Side-chain requirements of a nanobody against peptide deformylase

A binder to this site on peptide deformylase from Chloroflexota faces a mixed surface, where aromatic rings and prolines lie among charged side chains and exposed backbone. It has to cover the nonpolar parts while offering partners to the polar groups that it shields from water. All structures and outcomes here are computed predictions, and none has been checked by experiment.

Target sequence: MSIVPLTELGNPLLRQPSTPFSDPTSPEVARVLANMRDTLHAYRAQTGYGRAISAPQIGVLKRLIYIDTADTTLELVNPRFERWSRDEDERYESCFSFPGMWGLVQRPLSVVVVGWTSQGVEQRIEASGSLARIIQHEMDHLDGFVWLDRNPDLHSLCTTGEYEKRYTSR

Starting nanobody: EVQLVESGGGVVQPGGSLRLSCAASGFTISRYITYWYRQAAGIERELIATINVFGYSEYVDSVKGRFTISRDNSENTMYLQMNSLRAEDTGLYYCARDEGRWYSLLYWGQGTLVTVSS

A model of the two together, with the target as the first chain:
């Protein structure tokens, strides 16, 4: 079990693009995935937030995403989008590479992503709603983007405390 | 109309160098993520280098340290400087750009052939 310091916004590594692994089943993939999983779980235990993580967020410039929500656990090695919807919406997002800030992000409502598991199984994931948004958020990290780059309105920016007062449903 | 035109391919001996160009028209090259891919006979196209809208570049391990991607925004052109060429670098080299929403669907050029042989 290895918890790795998060790469925070301002570190040039978060702005660099990531390249694919040569072999999804390699020991390197397994090590990076384990570090990502342990780091995400530690962050969630401490803060109550965190549903996904990308390899650049632990300083590894490779194309790997790990998602762990109440409904879904996914590992995506060398993911790529196959399709996305024309219709978009705006929803609040945050990122633990710069915690404490929320804002609206405009994204397609649905996507199809293709990638591999660390066991060498090719996956094709049709996603909508929350999962589609999470996948797109993490894919952006692989290309050097953060959600703020897609913010349509700076007036929507708020702290976590103010977000929780107004936008979380009870 | 979006166009990408590769040039600069040729025959070179192992250890030699080549510089490839990718001239873009119909879009501003610095506003898109752009890529170099290569395809050897009987093999799928493979990514070799990329440069994003922030100007940061990255390479696959097999070319890191030998190849350099760059961009001249005033000429709307991307380059690939290839040094210390090896026989395994032989292939058809393509430039590509993303679809414009930071997704992995790509627009492709026609390719330029690089042959590394003694």
């Amino acid at each position: 079990m290895s918890i790795v310091p998060l790469t925070e916004l301002g570190n040039p590594l978060l702005r660099q693009p990531s390249t694919p692994f040569s072999d999804p089943t390699s020991p390197e993939v397994a090590r990076v995935l384990a570090n990502m999983r342990d780091t995400l779980h530690a962050y969630r235990a401490q803060t109550g937030y965190g549903r996904a993580i990308s390899a650049p967020q632990i300083g590894v410039l490779k194309r790997l995403i790990y998602i762990d929500t109440a409904d879904t656990t996914l590992e995506l090695v060398n993911p790529r989008f196959e399709r996305w919807s024309r219709d978009e919406d705006e929803r609040y997002e945050s990122c633990f590479s710069f915690p404490g800030m929320w804002g609206l992000v405009q994204r397609p409502l649905s996507v199809v992503v293709v990638g591999w598991t660390s066991q060498g199984v090719e996956q094709r994931i049709e996603a909508s709603g929350s999962l589609a948004r999470i996948i797109q958020h993490e894919m952006d990290h692989l290309d050097g983007f953060v959600w703020l780059d897609r913010n349509p309105d700076l007036h929507s920016l708020c702290t976590t405390g103010e977000y929780e007062k107004r936008y979380t449903s009870r | 109309e979006v166009q990408l035109v590769e040039s600069g391919g040729g025959v070179v001996q192992p250890g030699g160098s080549l510089r490839l160009s990718c001239a873009a028209s119909g879009f501003t090259i610095s506003r898109y993520i752009t890529y170099w891919y290569r395809q050897a006979a009987g093999i799928e196209r493979e990514l070799i280098a990329t440069i994003n809208v922030f100007g940061y570049s990255e390479y696959v391990d097999s070319v890191k340290g030998r190849f350099t991607i760059s961009r001249d925004n005033s000429e709307n052109t991307m380059y690939l400087q290839m040094n210390s060429l090896r026989a395994e670098d032989t292939g058809l080299y393509y430039c590509a750009r993303d679809e414009g929403r930071w997704y992995s669907l790509l627009y492709w050029g026609q390719g330029t052939l690089v042959t590394v042989s003694s």

Numbering is sequential along each chain and follows no antibody scheme.

The first variant, W102Y/L105I, alters CDR3, where Trp102 grazes target Asp143 and Leu105 rests on target Trp84. The pair leaves the binder's predicted hold tighter than at the start, and both mutations are kept. Tyr102 lies against target Phe81, Trp84 and Gln136 and hydrogen-bonds to the last, while Ile105 only brushes Trp84. The smaller ring with its hydroxyl plausibly fits better, though this variant cannot separate the two mutations.

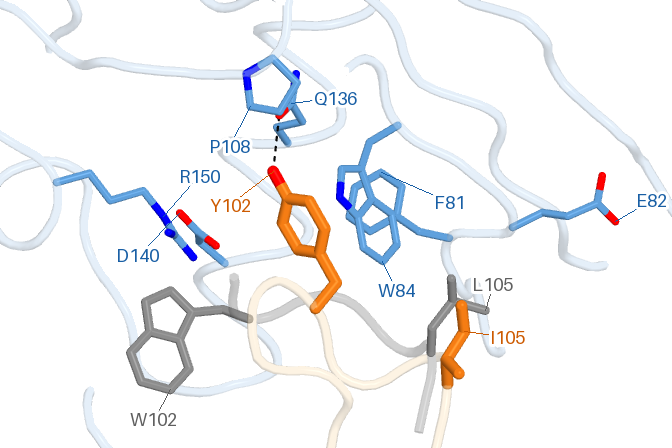
W102Y/L105I, with old side chains gray, new ones orange and target residues, including Phe81, Trp84 and Gln136, blue. These views use one predicted model apiece and draw its polar contacts as dashes; the description keeps to bonds found in a majority of the models.

E58N replaces a CDR2 glutamate lying against target Pro17 and Thr19. All told, the variant is predicted to bind more strongly, and it becomes the best design so far. Asn58 keeps both contacts and adds a hydrogen bond to the Pro17 backbone, probably because an amide can donate to a carbonyl where a carboxylate cannot.

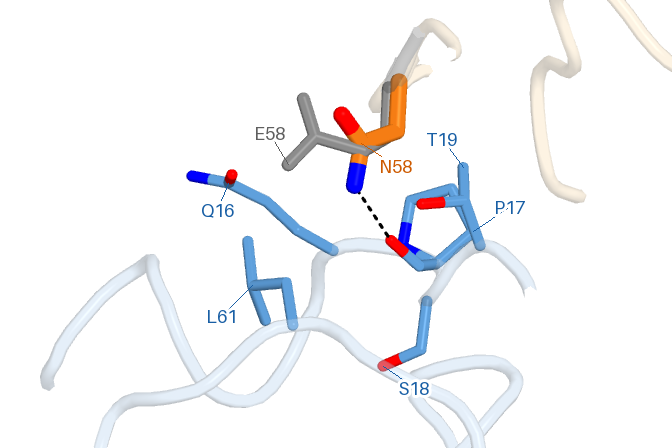
E58N beside target Pro17, Ser18 and Thr19.

I105L restores leucine at a CDR3 position that now has no lasting target contact. Given this mutation, the binder will likely bind no differently, so Ile105 stays. Leucine finds no steady partner either, which suggests that Tyr102 accounts for the gain from W102Y/L105I.

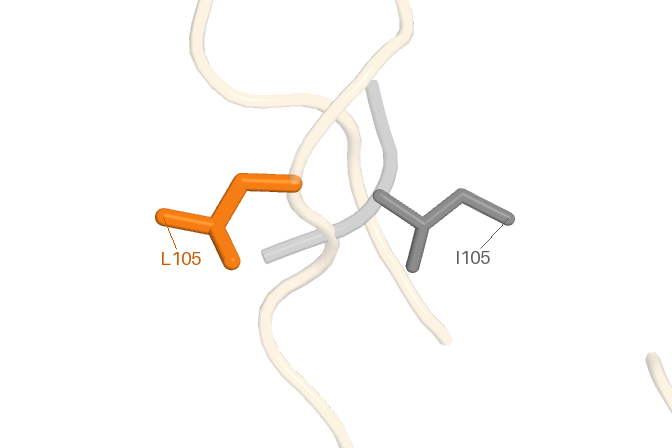
I105L, with no target residue near enough to draw.

Y59F removes the hydroxyl from a CDR2 tyrosine that skims target Thr19. The modelled complex appears about as stable as that of the best design so far, and Tyr59 is retained. Phe59 makes the same marginal contact, so the hydroxyl seems to contribute little.

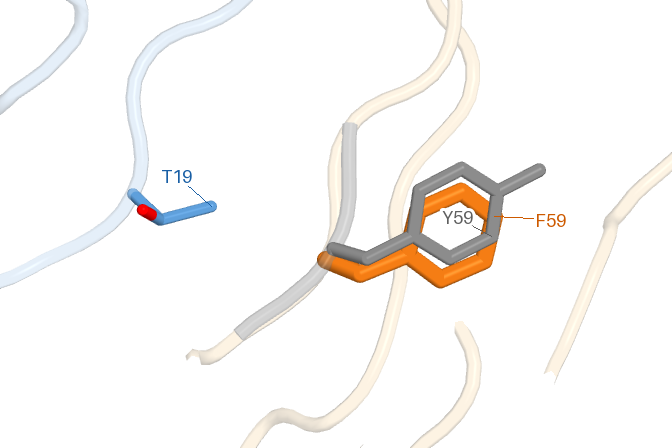
Y59F near target Thr19.

R101K changes a CDR3 arginine that forms a salt bridge with target Glu88, hydrogen-bonds to the backbone of target Gln106 and lies against the like-charged target Arg150. The variant roughly keeps its predicted affinity and is not adopted. Lys101 preserves the salt bridge and touches target Pro108, suggesting that positive charge matters more than the group bearing it.

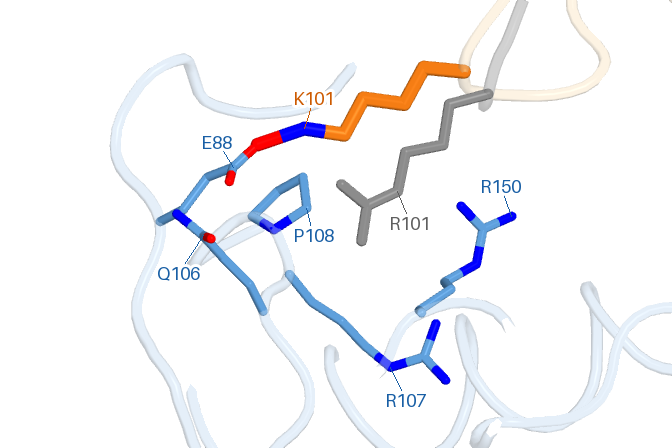
R101K among target Glu88, Gln106, Pro108 and Arg150.

Y103R replaces a CDR3 tyrosine resting on target Phe145. By the model's reckoning, the variant is about as good a binder as the best design so far, and Tyr103 remains. Arg103 forms a salt bridge with target Asp143 but also presses against target Arg63, so attraction and repulsion may cancel.

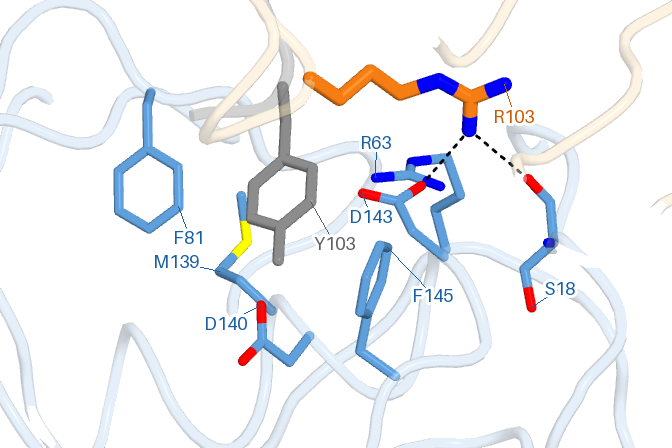
Y103R with target Arg63, Asp143 and Phe145.

R101E reverses the charge of the binder residue paired with target Glu88. It leaves the predicted hold far looser and is rejected. The variant cannot be placed on the target reliably, so its contacts are unknown. Repulsion from Glu88 is a likely cause, consistent with the tolerance for lysine.

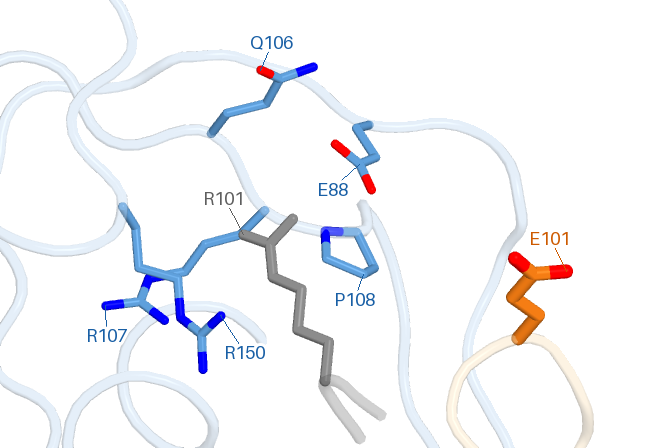
R101E laid onto the earlier design's pose, near target Glu88, Gln106 and Arg150.

Y56Q exchanges a CDR2 ring that covers target Pro12, Arg15 and Gln16 for a flexible amide. Overall, the variant is computed to bind far more weakly and is dropped. The binder shifts, with Gln56 touching target Phe145 and hydrogen-bonding to target Arg150, while binder Phe54 loses target Arg15. The broad ring probably helps to seat CDR2.

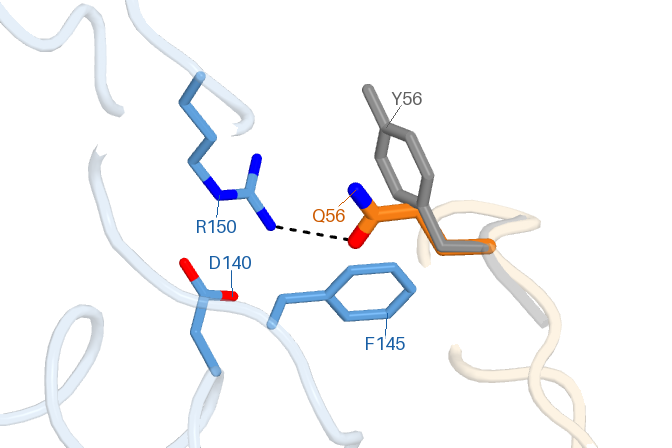
Y56Q, with the earlier binder laid onto the variant's pose, near target Asp140, Phe145 and Arg150.

Y56D/Y103V replaces that same tyrosine along with the CDR3 tyrosine on target Phe145. With both mutations, the binder is expected to bind far worse, and neither is kept. In a different pose, Asp56 forms a salt bridge with target Arg150 but approaches the like-charged target Asp140, and Val103 has no stable contact. The effects are not separable, although Y56Q suggests that losing the ring at 56 could suffice.

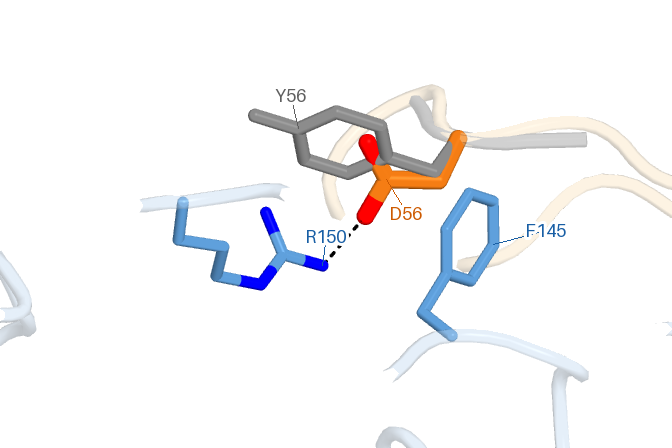
Y56D, with the earlier binder laid onto the variant's pose, near target Phe145 and Arg150.

S104G removes a CDR3 side chain that currently touches target Trp84. The modelled complex appears more stable, making this the best design so far. Gly104 itself scarcely reaches target Arg80 and Phe81, but binder Arg101 gains contact with target Trp84 and Pro108, and binder Tyr103 with Arg80. Glycine's small size or backbone freedom may let its neighbours settle closer.

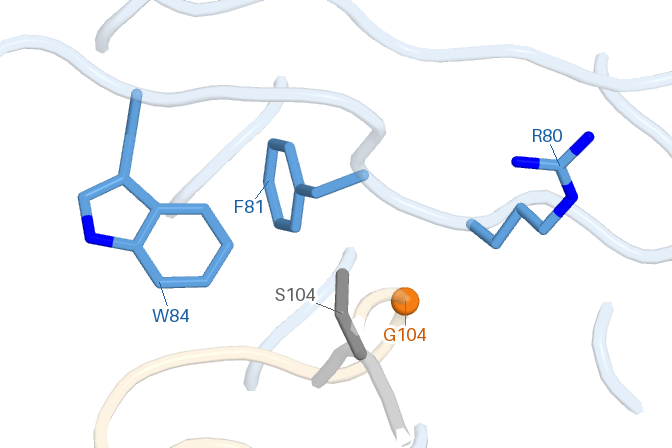
S104G beside target Arg80, Phe81 and Trp84.

Y102I puts a branched aliphatic residue in place of the tyrosine that contacts target Phe81, Trp84 and Pro108 and hydrogen-bonds to target Gln136. The variant loses predicted affinity and is set aside. Ile102 lies on target Asp143 and Phe145 instead, and binder Arg101 loses Trp84, Pro108 and its bond to the target Gln106 backbone. Hydrophobicity alone seems insufficient here.

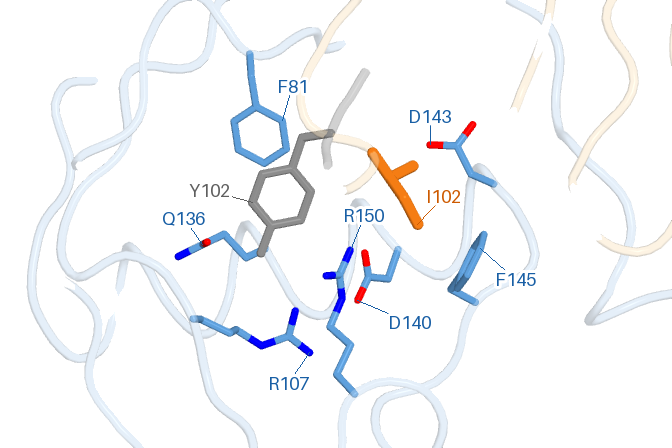
Y102I with target Phe81, Gln136, Asp143 and Phe145.

I33L/G104V alters a CDR1 isoleucine lying on target Asp143 and the glycine near target Arg80 and Phe81. The model rates the variant a weaker binder than the best design so far, which stands. Leu33 keeps its contact, Val104 meets target Phe81 and Trp84, and binder Tyr103 gains target Asp140 and Asp143. However, binder Arg101 loses target Trp84 and Pro108 and its backbone hydrogen bond to target Arg150. Bulk at 104 may rearrange the loop, though a cost from Leu33 cannot be excluded.

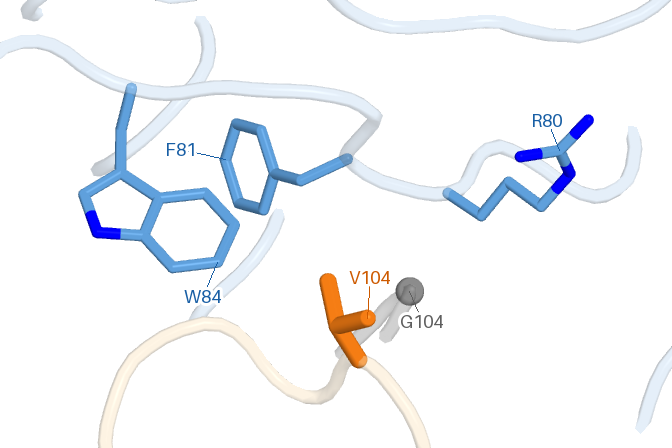
G104V beside target Arg80, Phe81 and Trp84.

Y102R/G104R replaces the tyrosine bonded to target Gln136 and the glycine beside target Arg80. The pair leaves the computed hold far looser and is discarded. Arg102 still touches target Phe81, Trp84 and Pro108 but lacks the Gln136 bond, and Arg104 lies on Trp84. Binder Arg101 loses the same contacts as with Y102I. Two long cations may crowd this patch, but their individual shares are unknown.

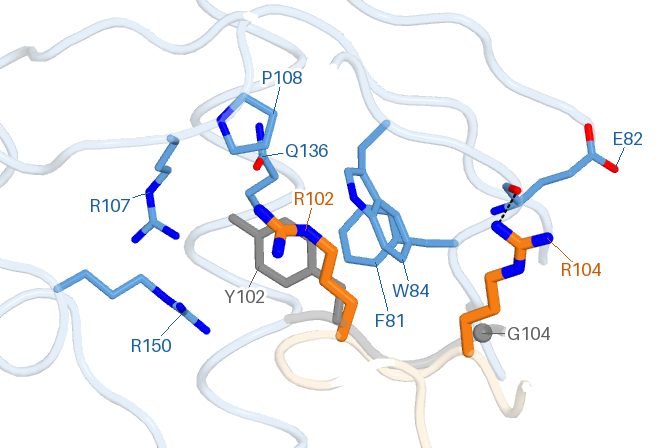
Y102R/G104R among target Phe81, Trp84, Pro108 and Gln136.

E99G removes a CDR3 side chain that leans on target Trp84. On balance, the variant is predicted to bind more weakly, so Glu99 stays. Gly99 has no lasting contact, and binder Arg101 loses Trp84, target Pro108 and its backbone bond to target Arg150. The glutamate may both cover the indole and support the loop's shape.

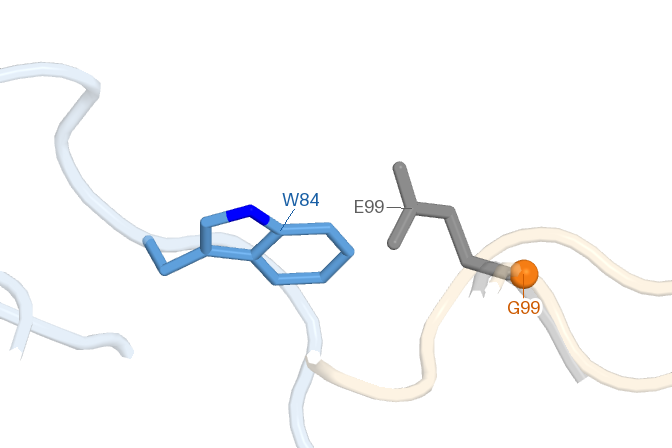
E99G next to target Trp84.

F54N substitutes a small amide for a CDR2 ring set against target Arg15, Gly144 and Phe145. So changed, the binder will likely bind far worse, and Phe54 is retained. Asn54 touches target Pro12 in a shifted pose. Binder Ile33 moves from target Asp143 to Pro17, and binder Leu47 leaves target Pro20. The phenyl ring probably fixes the binder's position in a way that new contacts elsewhere do not replace.

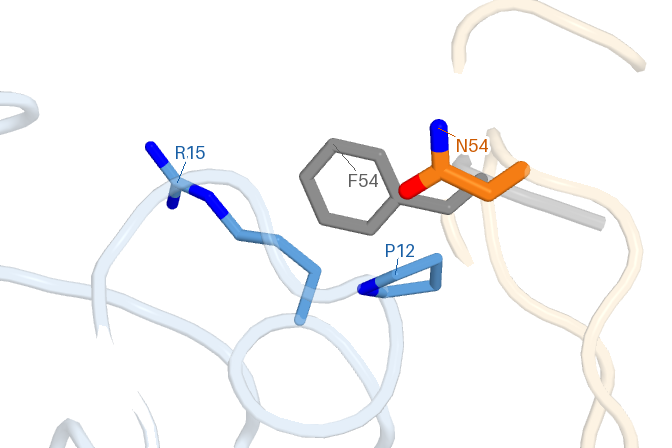
F54N, with the earlier binder laid onto the variant's pose, near target Pro12 and Arg15.

N58Y places a ring where asparagine touches target Pro17 and Thr19 and bonds to the Pro17 backbone. The variant suffers a large loss of predicted affinity and is not kept. Tyr58 retains only Thr19, while binder Asn52 loses Pro17 and binder Leu47 loses target Pro20. The ring seems too large to sit close to this target loop, and it forfeits the hydrogen bond.

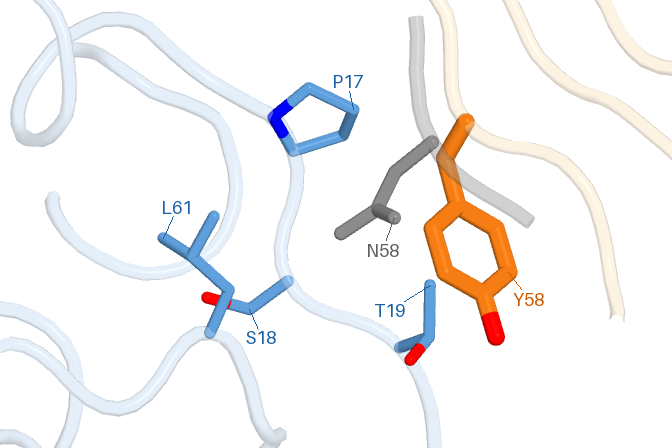
N58Y beside target Pro17, Thr19 and Leu61.

The best design overall carries E58N/W102Y/S104G/L105I. It is predicted to bind far better than the starting nanobody, and its interface is modelled with confidence.

Final sequence: EVQLVESGGGVVQPGGSLRLSCAASGFTISRYITYWYRQAAGIERELIATINVFGYSNYVDSVKGRFTISRDNSENTMYLQMNSLRAEDTGLYYCARDEGRYYGILYWGQGTLVTVSS

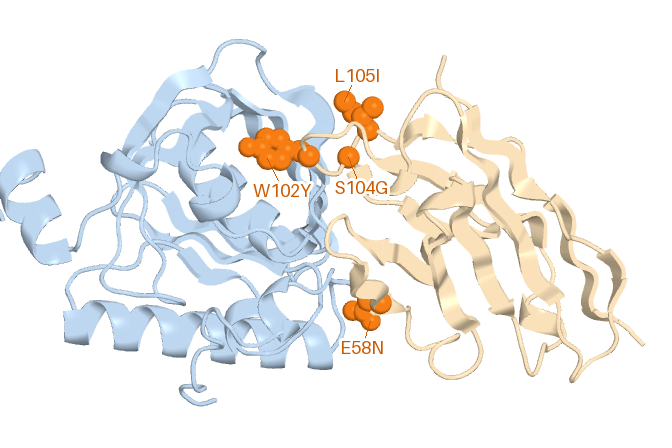
The final complex, with the target pale blue, the binder pale orange and the side chains that differ from the start as orange spheres.

The predictions favor a binder that holds two patches of this target. In CDR2, they favor aromatic rings at 54 and 56, around target Arg15, and a compact hydrogen-bond donor at 58 for the target Pro17 backbone. In CDR3, they favor a positive charge at 101 facing target Glu88, and tyrosine at 102 to lie against target Phe81 and Trp84 while bonding to target Gln136. Glutamate at 99 and glycine at 104 appear to support that arrangement, whereas binder positions 59, 103 and 105 tolerate the single mutations tried. The changes to avoid, by these predictions, are a negative charge at 101, smaller polar residues at 54 or 56, loss of the phenol at 102, and bulk at 58 or, less certainly, at 104.